User: What is the target, and where on it are we looking?

Reply: It is pyruvate formate-lyase-activating enzyme from Bacteroidota, possibly just one domain of it. The site is mostly loops, bordered by helices and a little strand. Every structure and outcome here is a computed prediction, with no lab measurement behind it.

User: The target sequence is: MSPTENKLIVHSIESFGTHDGPGIRLVVFLQGCNLQCKYCQNADTIALKGGASTEIESLIKRAINMKTYFGDDGGVTVSGGEPMLQSKALIPFFETLKTEGIHTNIDTNGLIRTPEAKHLISELADLVMFDVKATTEEGFKSITGAKGLGRLLENIQLREQSKKPYWLRYVLVPDYTDSDESLSWLIETFSGNKYLEKFEILPYHKLGIYKWESLGMDYQFKEVEENTPEQIERAFEMLKPHFKDVIVK

The starting binder, a 71-residue minibinder, is: MALSKIRKLLKKYLFKANDETIDGQLDEIEDYIDKYEEALKYVDDIFGDNEELMEKIKEVLEEYKKEKESQ

Predicted starting complex, target first:
């Protein structure tokens, strides 16, 4: 990767995304992830399927051509597997986007601590969206295969201390992340954070199973049922009073 | 030698990465391969959350360092 700081390995692009940050966005899904989350809804974006080496200049031109559609709230989101695996190329990409007045957002699991990832988190991203996978290291490892909560908290704290906006995303998984203890931990840990602008509750759903199966991959959460409306409502009502903006996606 | 061993580890533990993504990580590691402490820090910053992978890459880097010192 280092010889091609002018290229990103792109799995796919969504030209008018409405689900990955504010407004209408050009969403660039990068190939590869350092985690295999048991509930991953983007298995096909992180699977062994190919990606395309893509010049950042061509992505920049595409974003510039879309500026009128971004309006006041939109811009570019980088997502996919884990974008921070490609953080060296993201720096000049975001630097140029910012010079063009285009809002920059990165959707990250927050575990990578390289100087480049920290620079993106603290300076270059106008918005960061962090995935909080679990509320204990044991839960984090159970869901992701790796201990990483401490690394995630370090990067969230870096963002908070930088006085720049960020969102948290939390997948509500029955029996894994939906306990009162887990939700209380989220409140105790994050409710005092001044720059946390939005908390997205993502109910667990089985829609991704066929993607895993079509790729020949074992979906380990087959026995986990989807949330009931009552479980979703309880989580929402419990979190809503403590954060600036809580939504259910 | 060392890079070839690390490539096999990355294919195993970065399971969902394509060959280009793996090659990108190898290029980064290669830039530091002769400076054990820098290589180790780079790998830890990215893969330290995966204890098994980290330990195996650390073993490869230590072996390479010993080979270089014996030449």
């Amino acid at each position: 990767m280092s010889p091609t700081e002018n290229k990103l390995i792109v799995h796919s692009i969504e030209s008018f995304g409405t689900h990955d940050g504010p407004g209408i966005r050009l969403v660039v899904f990068l190939q590869g992830c350092n985690l295999q989350c048991k509930y991953c809804q983007n298995a096909d974006t992180i699977a062994l399927k190919g990606g395309a080496s893509t010049e950042i200049e061509s992505l920049i031109k595409r974003a510039i051509n879309m500026k009128t559609y971004f309006g006041d709230d939109g811009g570019v989101t980088v997502s996919g597997g884990e974008p921070m695996l490609q953080s060296k190329a993201l720096i000049p990409f975001f630097e140029t986007l910012k010079t063009e007045g285009i809002h920059t957002n990165i959707d990250t699991n927050g575990l990578i601590r390289t100087p480049e990832a920290k620079h993106l988190i603290s300076e270059l991203a106008d918005l960061v969206m962090f995935d909080v996978k679990a509320t204990t290291e044991e839960g984090f490892k159970s869901i992701t295969g790796a201990k990483g909560l401490g690394r995630l908290l370090e990067n969230i704290q870096l963002r908070e201390q930088s006085k720049k906006p960020y969102w948290l995303r939390y997948v509500l998984v029955p029996d894994y992340t939906d306990s009162d203890e887990s939700l209380s931990w989220l409140i105790e840990t994050f409710s005092g954070n001044k720059y946390l602008e939005k908390f997205e509750i993502l109910p667990y759903h089985k829609l991704g199973i066929y993607k895993w199966e079509s790729l020949g991959m074992d979906y380990q959460f087959k026995e986990v049922e989807e949330n009931t409306p009552e479980q979703i409502e309880r989580a929402f009502e419990m979190l809503k009073p403590h954060f600036k903006d809580v939504i259910v996606k | 030698m060392a890079l070839s061993k690390i490539r096999k580890l990355l294919k195993k533990y970065l399971f969902k990465a394509n060959d280009e993504t793996i090659d990108g990580q190898l290029d980064e590691i290669e830039d530091y391969i002769d400076k054990y402490e820098e290589a180790l820090k780079y790998v830890d910053d990215i893969f330290g959350d995966n204890e098994e992978l980290m330990e195996k890459i650390k073993e490869v880097l230590e072996e390479y360092k010993k080979e270089k010192e014996s030449q």

Reply: That binder has no reliable predicted placement on the target. Each step mutates the working design, meaning the best so far, and is compared with it.

User: The first step is D31H, in the binder's second helix, where Asp31 has no known contacts. True or false: it weakens predicted binding.

Reply: False; predicted binding barely shifts. His31 finds no lasting contact, and the starting binder remains the working design.

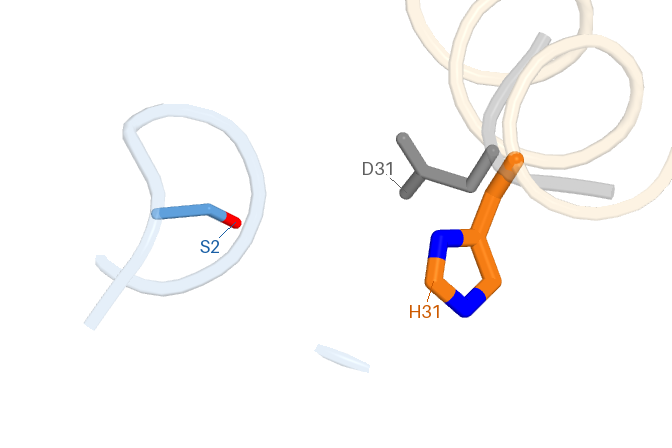
D31H near the target's Ser2, with the old side chain gray, the new one orange and target residues blue. In every panel, a dashed line is a polar contact in that particular model; the description keeps to bonds found in a majority of the models.

User: How would E20D/I46Y change predicted engagement? Binder Glu20 is in the second helix and Ile46 in the third, both still without defined partners.

Reply: It leaves predicted engagement about the same, so neither is kept. Asp20 holds no steady contact. Tyr46 hydrogen-bonds to the backbone of target Leu85 and rests against Leu85 and Thr114, but new contacts alone don't guarantee a gain.

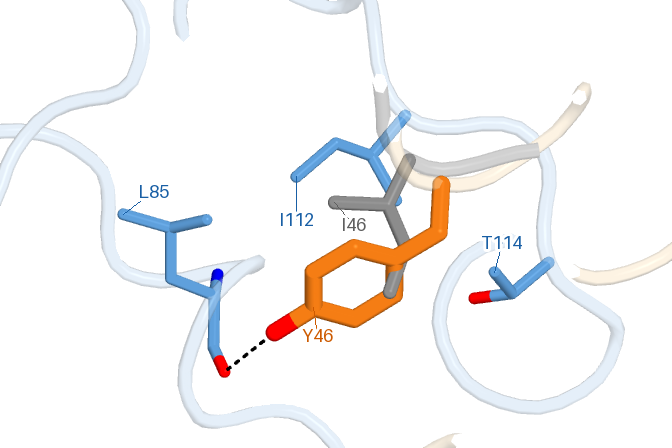
I46Y with target Leu85, Ile112 and Thr114.

User: Does E28H improve or worsen predicted binding? Binder Glu28, in the second helix, has no defined partner either.

Reply: It improves it, and E28H enters the working design. His28 lies against target Lys88. A largely neutral ring may fit along the lysine's hydrocarbon stem better than a flexible carboxylate does, even though charge alone would suggest glutamate.

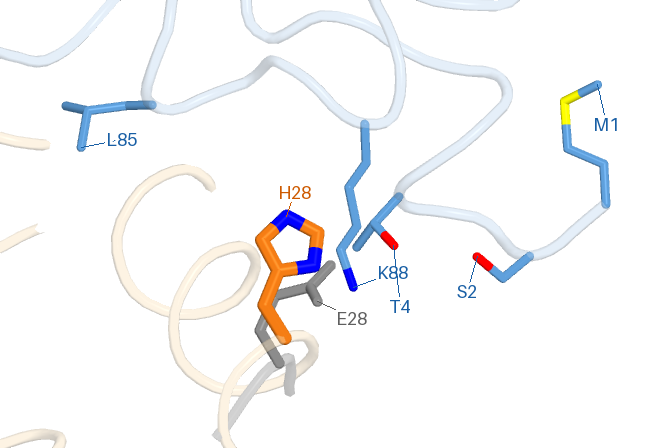
E28H with target Lys88, Leu85 and nearby residues.

User: Binder Ala17 sits in the loop after the first helix, grazing target Gln31, Gly32 and Leu48. Does A17D improve the predicted affinity?

Reply: No, predicted affinity drops, and Ala17 stays. The variant no longer settles into a reliable position. A larger, charged side chain probably fits poorly so close to the target's loop and leucine, where it would have to shed water.

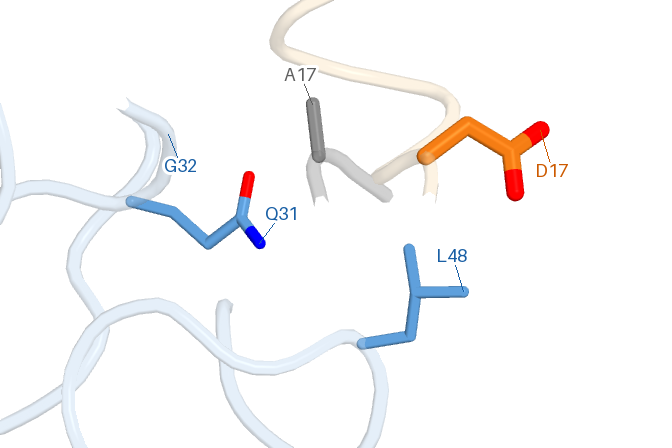
A17D laid onto the earlier design's pose, beside target Gln31, Gly32 and Leu48.

User: In the same loop, binder Lys16 leans on target Met217 and hydrogen-bonds through its backbone to Gln31. Is K16R expected to give the target a stronger partner?

Reply: Yes, a stronger one in the model, and it is carried forward. Arg16 keeps the backbone bond, hydrogen-bonds to target Gln36, and packs against Gln36 and the target's Ile46. Its broad, flat guanidinium group plausibly offers more bonding and packing options than lysine's tip. Elsewhere, binder Asp49 gives up its packing on Lys147 and Arg151, and its salt bridge to Arg151, and meets Ala146 instead.

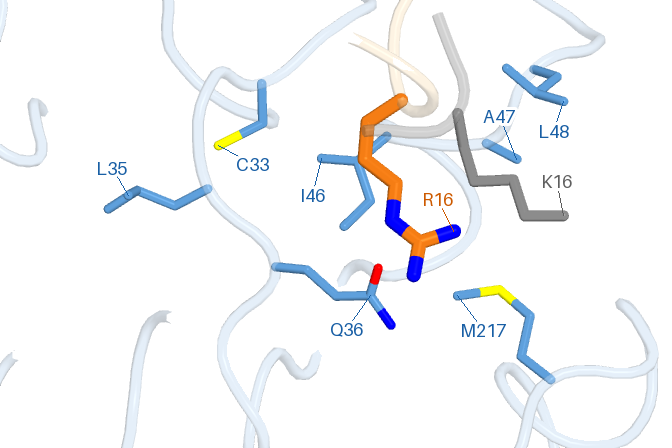
K16R among target residues including Gln36, Ile46, Leu48 and Met217.

User: In the second helix, binder Glu20 touches target Ile9, and Thr21 hydrogen-bonds to Gln31. True or false: E20D/T21V makes a weaker predicted binder.

Reply: False, it is predicted to be stronger, and both mutations are kept. Asp20 still touches Ile9, while Val21 trades the hydrogen bond for packing against Ile9 and Gln31. Replacing a hydroxyl with a methyl would suit a neighboring isoleucine, though this step alone cannot divide the credit.

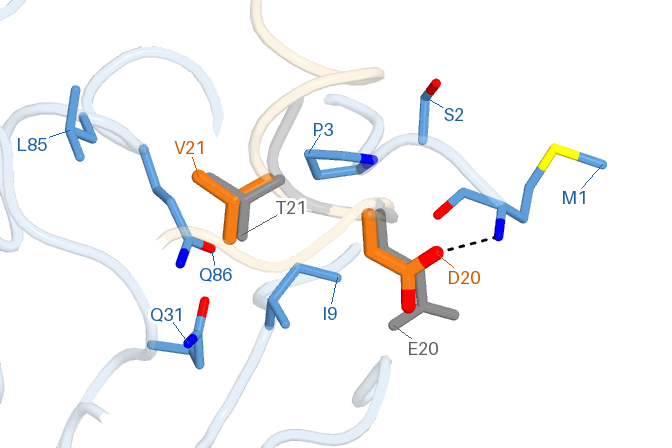
T21V and E20D with target residues including Ile9 and Gln31.

User: Binder His28 rests on target Lys88. How would H28F change modelled engagement?

Reply: It weakens modelled engagement, so histidine stays. Phe28 also rests on Lys88, so the contacts don't explain the difference. Histidine's smaller, polar ring may be more comfortable near the lysine's charged end.

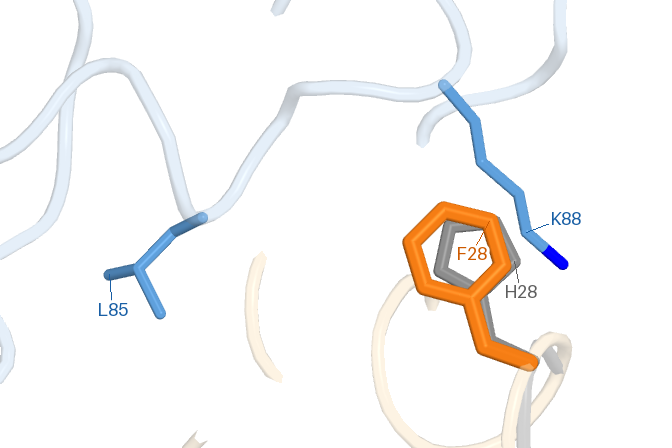
H28F beside target Leu85 and Lys88.

User: Binder Asp49, in the loop between the third and fourth helices, touches target Leu111 and Ala146 and shares a backbone-to-backbone hydrogen bond with Lys147. Does D49G improve or worsen predicted binding?

Reply: It improves it, and joins the working design. Gly49 loses the packing but retains the backbone bond. Binder Glu51 gains a salt bridge to target Lys141 and packs against Lys147, while Arg16 leaves the target's Ile46. Glycine's flexibility probably lets the loop bring Glu51 closer to the lysines.

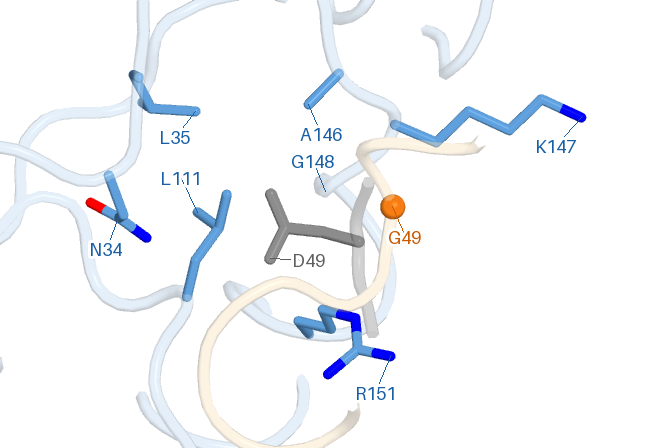
D49G with target residues including Leu111, Ala146, Lys147 and Arg151.

User: Binder Asp23, in the second helix, only brushes target Ser2. Does D23N raise the predicted affinity?

Reply: No, predicted affinity is steady, and Asp23 stays. Asn23 has no persistent contact, which suggests that the charge at this fringe position matters little.

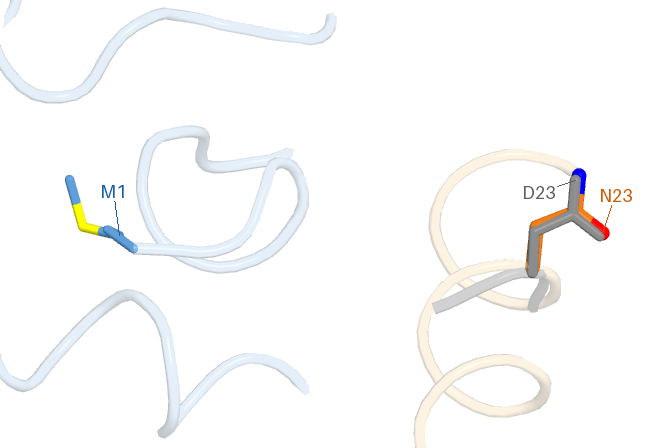
D23N near target Met1.

User: Binder Tyr13, in the first helix, hydrogen-bonds through its backbone to target Gln36. Glu51, in the fourth, forms salt bridges with Lys141 and Lys147. Is Y13Q/E51S expected to give a stronger partner?

Reply: No, the prediction is a weaker one, and both are dropped. Neither Gln13 nor Ser51 holds on to the target. Serine is too short and lacks the charge to pair with the lysines, and tyrosine may help position its own backbone. Either mutation, or both, could be responsible.

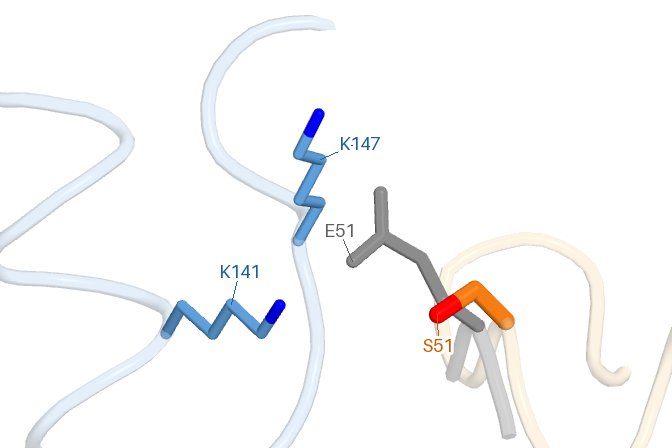
E51S with target Lys141 and Lys147.

User: Binder Val60, in the fourth helix, has no regular contact with the target. True or false: V60A weakens predicted binding.

Reply: True, predicted binding becomes far weaker, and Val60 stays. Ala60 doesn't reach the target either, yet new contacts appear elsewhere: binder Leu14 with target Leu85, Phe15 with Cys33, and the binder's Ile46 backbone with Asn34. These don't account for the loss. Valine may support the binder's core, so that shrinking it shifts the helices and the surface they present.

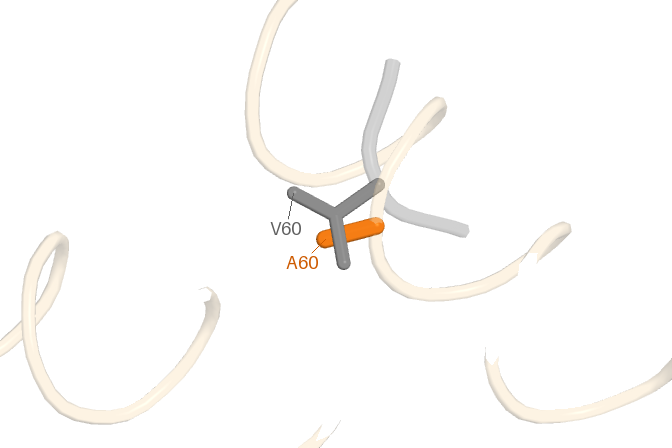
V60A, with no target residue close enough to draw.

User: Binder Lys56, in that same helix, also lacks a steady target contact. How would K56G change predicted engagement?

Reply: It leaves predicted engagement essentially unchanged, and is not adopted. Gly56 makes no lasting contact either. Glycine tends to destabilize helices, but this position appears tolerant, perhaps because it faces solvent.

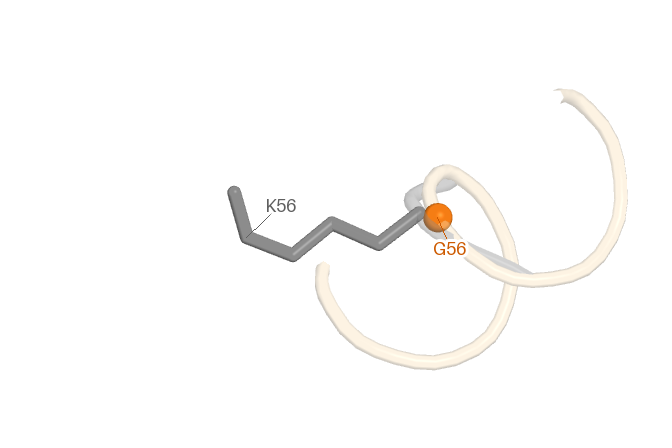
K56G, with no target residue near enough to show.

User: Binder Gly48, in the loop before the fourth helix, just skims target Arg151. Does G48Y improve or worsen predicted binding?

Reply: It worsens it greatly, so glycine stays. Tyr48 packs against Arg151, but binder Asp44 loses its salt bridge to target Arg113. The bulky ring may push this region out of alignment, or the turn may need a backbone shape that glycine adopts most easily.

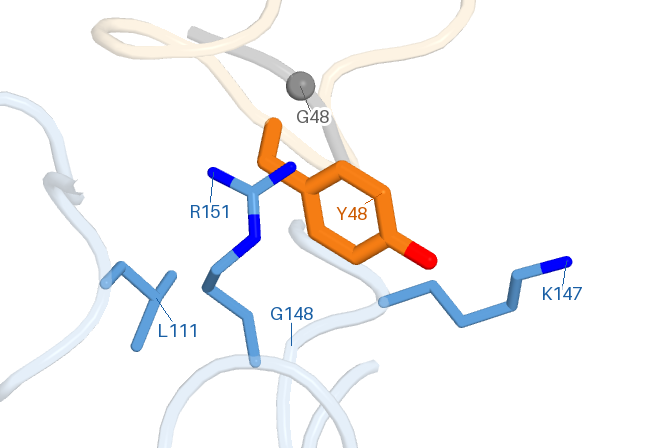
G48Y with target Leu111, Lys147, Gly148 and Arg151.

User: Binder Asp27, in the second helix, hydrogen-bonds to the backbone of target Met1 and Ser2 and lies against Met1. Does D27P improve the predicted affinity?

Reply: No, predicted affinity falls, and Asp27 is retained. Pro27 loses those contacts. Binder Asn18 also loses its hydrogen bonds to target Gln31 and Gly50, although Val21 picks up Leu85. Proline cannot replace the carboxylate's bonds and probably distorts the helix, disturbing the preceding loop too.

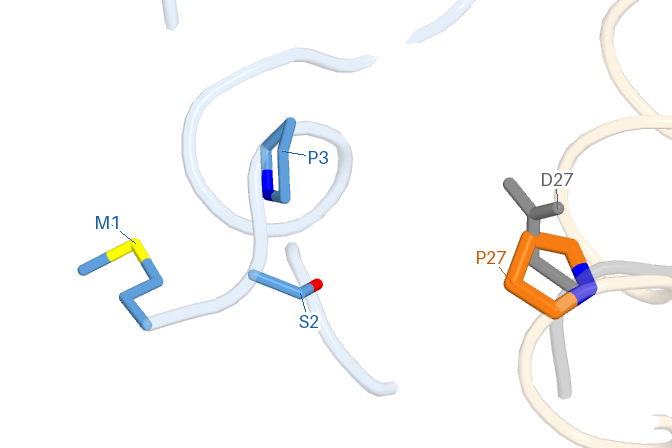
D27P with target Met1, Ser2 and Pro3.

User: Binder Asp20 touches target Ile9. Would D20E give a stronger predicted partner?

Reply: No, an equivalent one in the model, so Asp20 stays. Glu20 touches Ile9 as well. Since this undoes half of E20D/T21V at no evident cost, T21V is the likely source of that earlier gain.

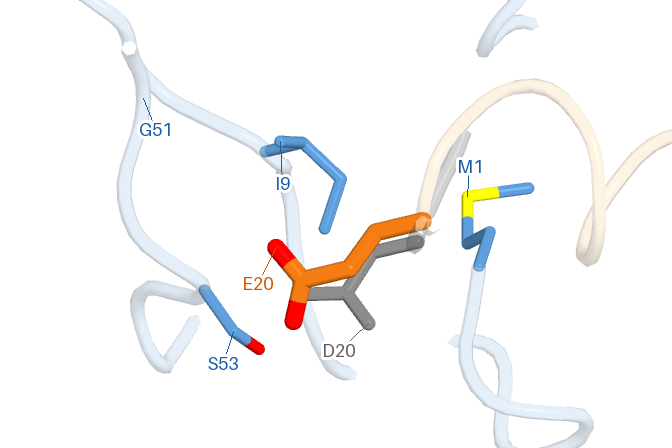
D20E with target Met1, Ile9, Gly51 and Ser53.

User: Which design is best overall?

Reply: The one carrying K16R/E20D/T21V/E28H/D49G. It is predicted to bind far better than the starting design, with a confidently modelled interface.

Its sequence is: MALSKIRKLLKKYLFRANDDVIDGQLDHIEDYIDKYEEALKYVDDIFGGNEELMEKIKEVLEEYKKEKESQ

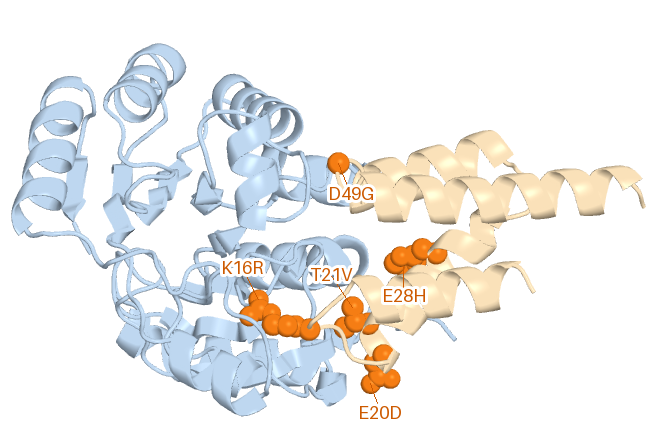
The whole final complex, with the target pale blue, the binder pale orange and side chains that differ from the start as orange spheres.

User: What does this target want from a binder?

Reply: The predictions favor a binder whose first loop lies closely along the target's. Backbone hydrogen bonds run from binder Tyr13 to target Gln36, and from Arg16 and Asn18 to Gln31. Asn18 also bonds to the Gly50 backbone, and Phe15 packs against Gln36 and Met217. Arginine is preferred to lysine at 16, where it finally rests on target Leu48, and small alanine to aspartate at 17.

Along the second helix, they favor a small hydrophobic residue at 21 against target Ile9 and Gln31, aspartate at 27 for the backbone of Met1 and Ser2, and histidine's polar ring at 28 against Lys88. Binder Gln25 adds a hydrogen bond to the Leu85 backbone.

Farther along, the modelled interface pairs binder acids with target bases: Asp44 with Arg113 and Arg151, and Glu51 with Lys141 and Lys147. Binder Tyr42, Asp45 and Ile46 gather around target Thr114, though neither Tyr42 nor Asp45 is varied here. Glycine is favored at both 48 and 49, the latter bonding backbone to backbone with Lys147.

Binder positions 20, 23 and 56 tolerate the substitutions tried. The predictions argue against aspartate at 17, proline at 27, phenylalanine at 28, bulk at 48, replacing Tyr13 and Glu51 together, and shrinking Val60, even though it sits away from the target.